An arginine projecting from a helix, next to a tyrosine, marked the binding site on the target, a Fur family ferric uptake regulator from Lachnospiraceae (possibly a single domain of it). The binder was a 68-residue minibinder. All structures and outcomes described here are model-based predictions, untested by experiment.

Target sequence: MQKKYRTKTSKALDEFVESRQGKCFSAARVSKYLKEQDIEVNLTTVYRNLDKLVDEGRLVRFKATNSDTYSYRENDEHTHCDEHFHMQCKKCGRVIHLEDDIMKKIATDLCAKYDFAINYKDSSISGICGECRAEHEKK

Starting binder sequence: SLEELVRIFARFTKEGLGNNEALIRLLKRMKREFSEEEGERFYSRLLDELDKEEREEFFDFAERHLEQ

Structure prediction before any mutation:
């Protein structure tokens, strides 16, 4: 029973994380999703699975401003670490994952036009996300 | 208070949880009485105090005694 639950929970959790497309989520939201999939687990089991994904480098764990509770998001660095990098907002820290087709096009164009090979492990694009840019314009 | 509970469980996890009956009763009472928000805050704060191996020790203890 315990082993069987963890297999189903782990699979459903993977599906949930993928469905978030890099957006943040809480353990409570994971718990709600699992219940919707007829997988009833206690909060301890949810935290254990999330902790495992953080330790494996698949998730990043952080606390939002004025919150004592953890939020999570997919860590894009481990999805295609030898072929991809990510964008990070310097205002809020949000990580935005580049899609495979966009990454391939960028790598191809850089090689073709500049004779340049990206070092994916040490590279990221720093910028300002749309939400932070909209906040600036309202000033 | 919630921070006192965090400190208690963090300390005993580091020293060895075993089958400490008092901690088991306390954990079960917390499960019954905590709101969703309190539960999330407890776990988030507890994980702040524990390293990887210690977190696994606590998860093993909690899953053994809170099953169902």
């Amino acid at each position: 029973m315990q082993k069987k639950y963890r297999t189903k929970t782990s699979k459903a959790l993977d599906e949930f994380v993928e469905s978030r497309q890099g957006k943040c989520f809480s353990a409570a939201r994971v718990s709600k999703y699992l219940k919707e999939q007829d997988i009833e687990v206690n909060l301890t089991t949810v935290y254990r699975n999330l902790d495992k994904l953080v330790d494996e480098g698949r998730l990043v764990r952080f606390k939002a401003t004025n919150s004592d509770t953890y939020s999570y998001r997919e860590n894009d660095e481990h999805t295609h670490c030898d072929e991809h990098f990510h964008m990070q907002c310097k205002k809020c820290g949000r990580v935005i994952h580049l899609e495979d087709d966009i990454m391939k096009k960028i790598a191809t164009d850089l090689c073709a036009k500049y004779d340049f090979a990206i070092n994916y492990k040490d590279s990221s694009i720093s910028g300002i996300c749309g939400e932070c840019r909209a906040e600036h314009e309202k000033k | 208070s919630l921070e006192e509970l965090v400190r208690i469980f963090a300390r005993f996890t580091k020293e060895g949880l075993g089958n400490n009956e008092a901690l088991i009763r306390l954990l079960k009472r917390m499960k019954r009485e905590f709101s969703e928000e309190e539960g999330e805050r407890f776990y988030s704060r507890l994980l702040d105090e524990l390293d990887k191996e210690e977190r696994e020790e606590f998860f093993d203890f909690a899953e053994r005694h809170l099953e169902q």

Initially, binder helix 4 surrounded that arginine, R48, with E56, D60 and E63, and laid F59 against target Y47, R48 and D51. Helix 3 ran across target A28, L43, T44 and the loop residues D68 to Y70.

In step 1, the predicted outcome for L47->E, relative to the starting design, was a loss. This helix 3 leucine had rested against target Y70. Glutamate formed a salt bridge with target R61 but lay near the like-charged D51, and the new pairing apparently could not repay that repulsion and the lost nonpolar contact.

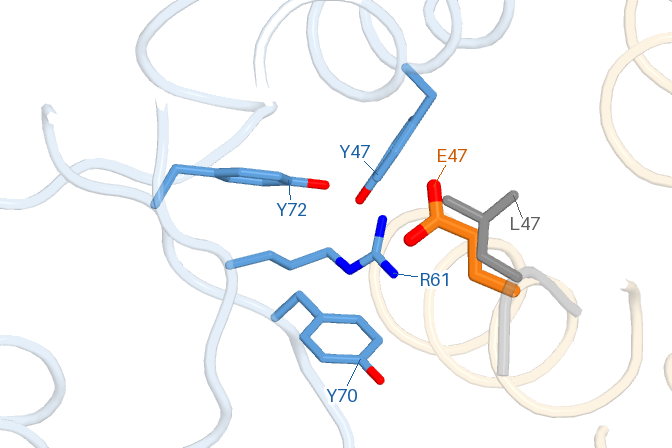
L47->E beside target Y47, R61, Y70 and Y72, with the old side chain gray, the new one orange and target residues blue. The close-ups each come from a single predicted structure, whose polar contacts are dashed; the description keeps to bonds found in a majority of the models.

In step 2, the K31->M variant was predicted to bind about as well as the starting design. The helix 2 lysine had only grazed target N42, and methionine made no lasting contact, suggesting little was at stake. The lysine was retained.

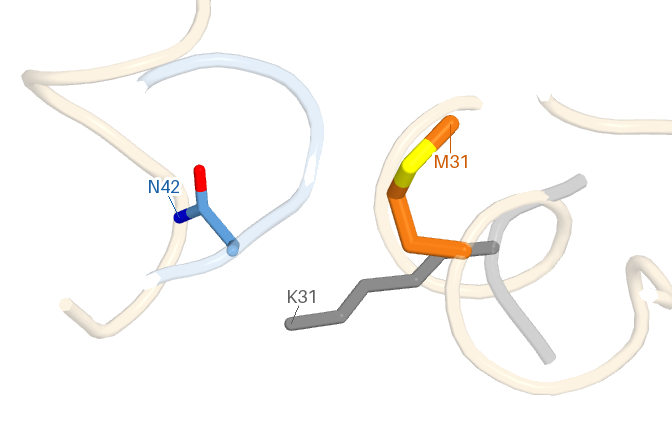
K31->M near target N42.

In step 3, the K31->Q/G39->S mutant looked like an improvement in the model. Like their predecessors, Q31 only brushed target N42 and S39, in helix 3, only brushed target L43. Binder E40, however, gained a hydrogen bond to target S26. Replacing glycine may have steadied the helix, though neither change was tried alone. This variant became the working design.

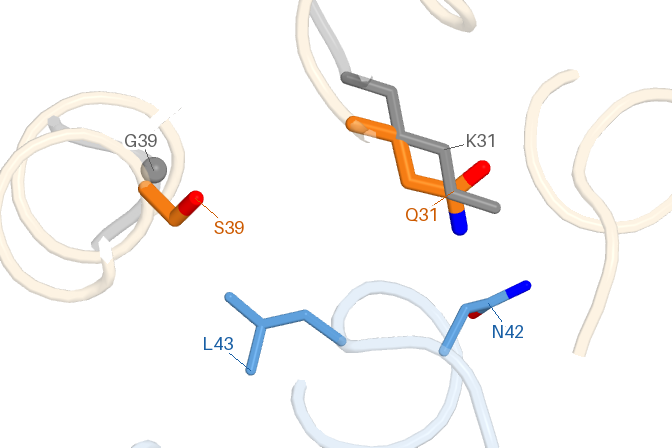
K31->Q/G39->S near target N42 and L43.

In step 4, under F59->D, predicted binding was worse than for the working design. The ring's packing against target Y47, R48 and D51 gave way to a carboxylate near D51, probably an unfavorable pairing. Binder E40 and Y43 also lost their hydrogen bonds to the target.

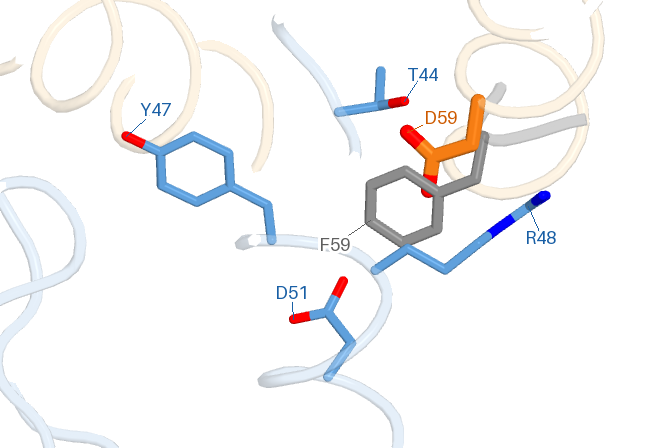
F59->D among target T44, Y47, R48 and D51.

In step 5, the computed result for S39->I/R45->L was a large loss. Both helix 3 positions gained contact, I39 with target L43 and L45 with target D68, but binder Y43 lost its packing on L43. Isoleucine may have crowded the tyrosine, and leucine is a poor partner for aspartate; their effects could not be separated.

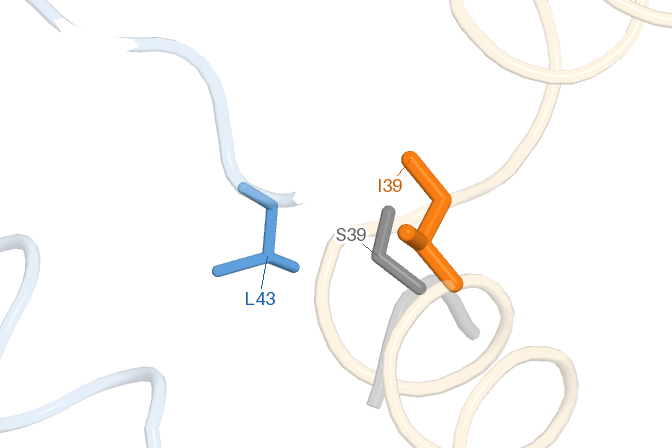
S39->I beside target L43.

In step 6, the E56->D variant was expected to bind about the same and was not adopted. The shorter acid lost the salt bridge to target R48 and remained near D51. Binder K52 gained a salt bridge to target D55, and E63 packed against R48, which may have compensated.

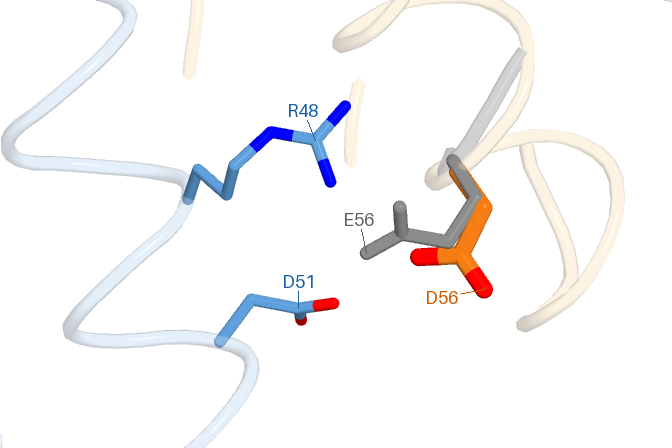
E56->D near target R48 and D51.

In step 7, the S44->E/F59->M mutant looked far worse in the model, which could not place it reliably on the target. Serine had nestled against target T69 and Y70, hydrogen bonding to the Y70 backbone. Glutamate might not fit there, and methionine lacks the flat ring of F59, but no contacts were available to test either explanation.

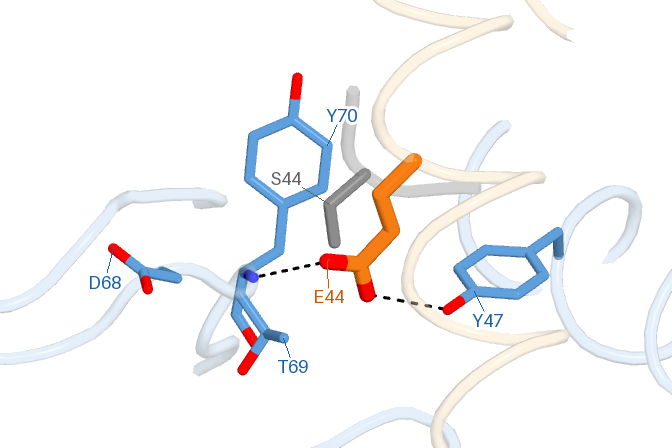
S44->E beside target Y47, D68, T69 and Y70.

In step 8, under R41->I/E63->Q, modelled binding was weaker. Binder R41, in helix 3, had formed a salt bridge with target D68, which isoleucine merely lay against. Q63 hydrogen bonded to target T45 and R48 but lacked glutamate's charge pairing with the arginine. A new salt bridge from binder R45 to D68 evidently did not make up the difference.

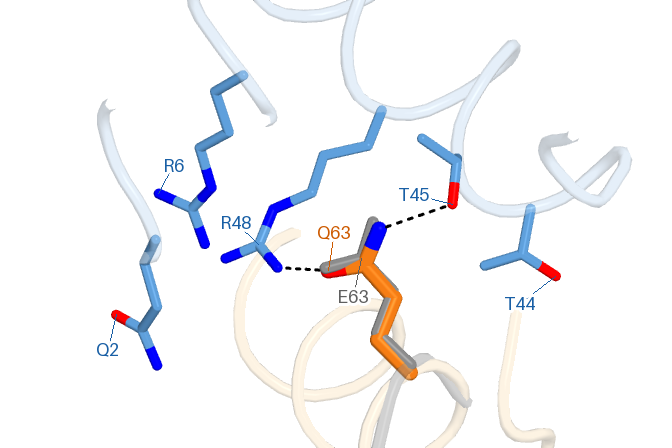
E63->Q with target T44, T45 and R48.

In step 9, the predicted outcome for S39->K/E56->N was a loss. Lysine packed against target L43, while asparagine gave up the salt bridge and scarcely reached target R48. Binder E36 also left target A28. Because E56->D had lost the same bridge harmlessly, the larger residue at 39 or the removal of charge at 56 seemed likelier causes.

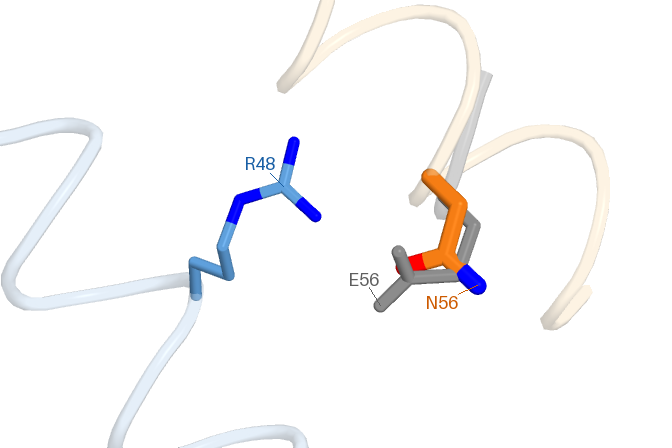
E56->N near target R48.

In step 10, the E63->M variant was predicted to bind less well. Methionine lay against target T45 and R48 but could not reproduce the hydrogen bond to the former or the salt bridge to the latter. Binder E56 lost its bridge to R48 too. Nonpolar contact seemed a poor substitute here.

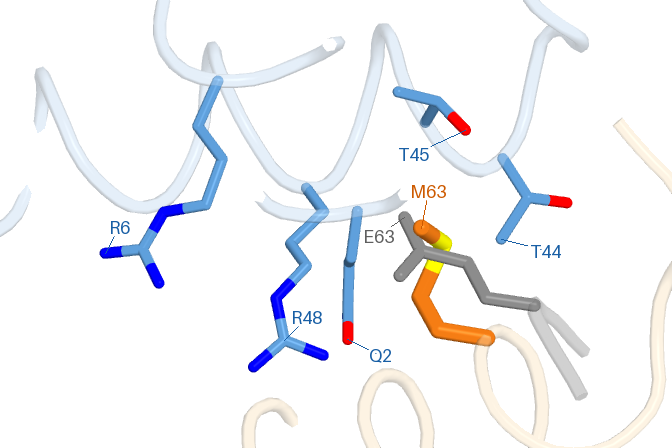
E63->M with target T44, T45 and R48.

In step 11, the E63->Q mutant, now tried alone, looked like a setback in the model. Glutamine hydrogen bonded to target R48, but the salt bridge and the hydrogen bond to T45 were gone. Since the two side chains are similar in size, this pointed to the value of the negative charge.

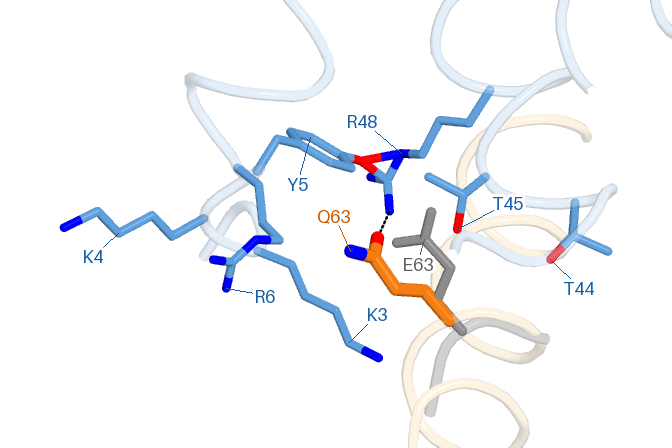
E63->Q with target T44, T45 and R48.

In step 12, under K52->E/F59->Q, predicted binding was much worse, and no dependable bound arrangement emerged. Binder K52, in helix 4, had touched target D55, so glutamate could have introduced repulsion just as the aromatic packing at 59 was removed. The share of each remained unknown.

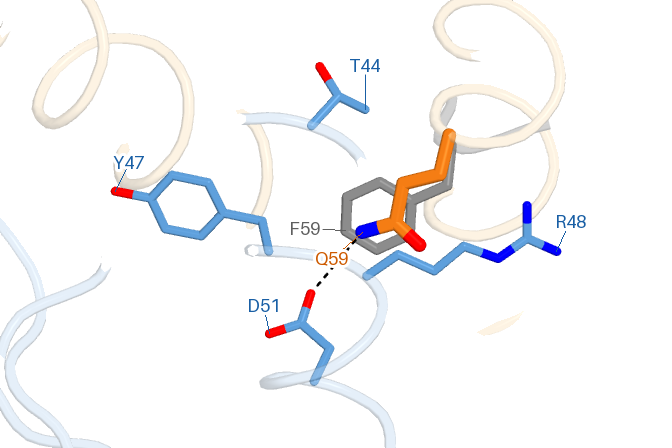
F59->Q among target T44, Y47, R48 and D51.

In step 13, the computed result for Q31->H was essentially a tie, and glutamine was kept. Histidine likewise only skimmed target N42, consistent with a tolerant position at the edge of the interface.

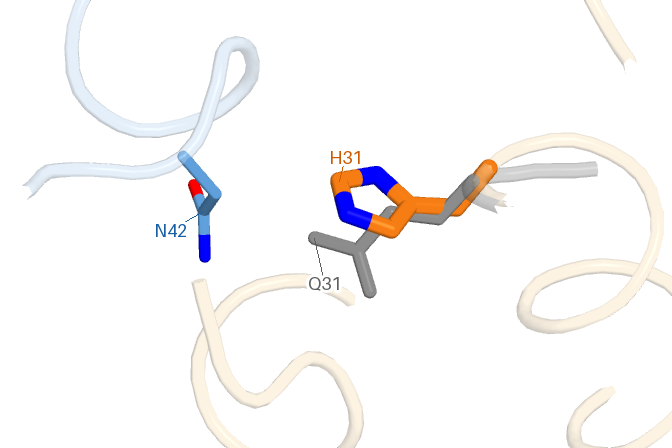
Q31->H near target N42.

In step 14, the A62->G variant was predicted to bind better. This helix 4 alanine had packed against target T44, whereas glycine only lightly touched T44 and N42. Binder F59 now reached T44, and E63 packed against target R48. Although glycine usually weakens helices, removing the methyl group may have let this one settle closer. The change entered the working design.

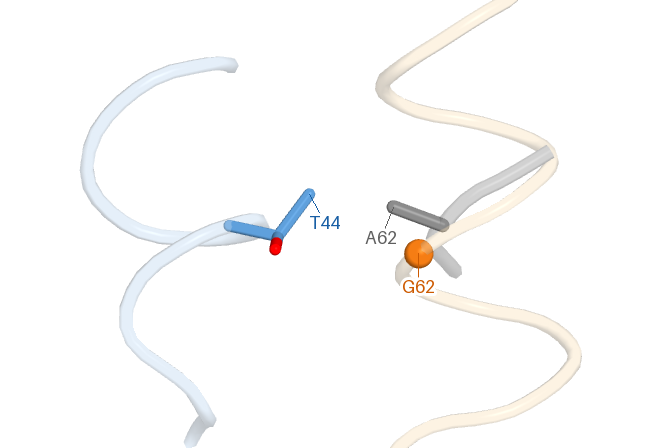
A62->G beside target T44.

In step 15, the D60->W mutant looked worse than the new working design in the model. Aspartate had formed a salt bridge with target R48; tryptophan found no stable partner, and binder E56 lost its own bridge to R48. Thinning the acidic cluster around the arginine was the likely cost.

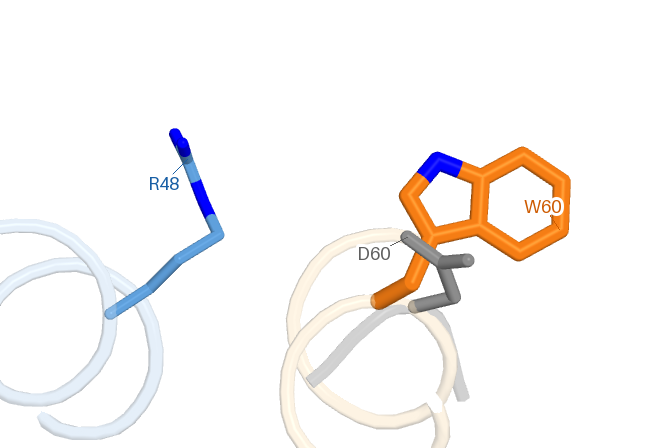
D60->W near target R48.

In step 16, under R45->Y/F59->H, expected binding was poorer. Where R45 had hardly met target D68, tyrosine packed against it and hydrogen bonded to it, but binder R41 lost its salt bridge there. Histidine kept contact with target Y47 and R48 and hydrogen bonded to D51, yet no longer reached T44. Binder E40 also lost its hydrogen bonds, so the new polar contacts apparently came at the expense of established ones.

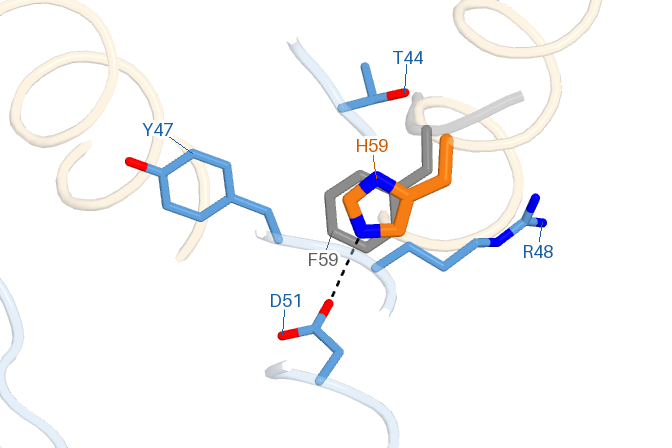
F59->H among target T44, Y47, R48 and D51.

In step 17, the predicted outcome for E40->K/E63->D was a large loss. Binder E40 had hydrogen bonded to target S26 and the A28 backbone; lysine, which cannot accept such bonds, only lay against T69. The shorter D63 kept the salt bridge to target R48 but lost T45. Anchors on both helices were thus disturbed together.

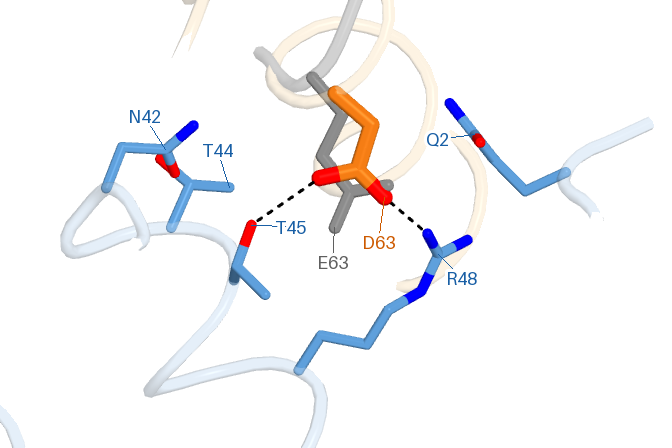
E63->D with target N42, T44, T45 and R48.

The best design was that of step 14, carrying K31->Q/G39->S/A62->G. Its predicted binding was far better than that of the start, and its interface was modelled with confidence.

Final binder sequence: SLEELVRIFARFTKEGLGNNEALIRLLKRMQREFSEEESERFYSRLLDELDKEEREEFFDFGERHLEQ

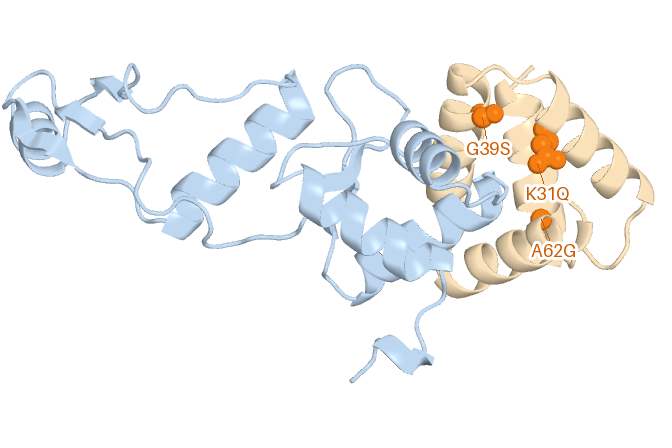
The final complex, with the target pale blue, the binder pale orange and side chains differing from the start as orange spheres.

Overall, the predictions favored acids around target R48, particularly aspartate at binder position 60 and glutamate at 63, which also reached target T45; position 56 tolerated either acid. They favored phenylalanine at 59 against target T44, Y47, R48 and D51, with glycine nearby at 62, and leucine at 47 against target Y70. Every variant replacing F59 fared worse, although only aspartate was tried alone.

The favored design also kept binder E40 at target S26 and A28, R41 at D68, a small S44 at the Y70 backbone and K52 at D55, and carried a small serine at 39, though these preferences rested on paired changes. Binder Y43, D48 and R55 contacted target T44, K63 and D51, respectively, but were never varied. Position 31 appeared permissive. The predictions argued against new acids near target D51, neutral replacements at 60 or 63, and probably larger side chains at 39, even when these added contacts.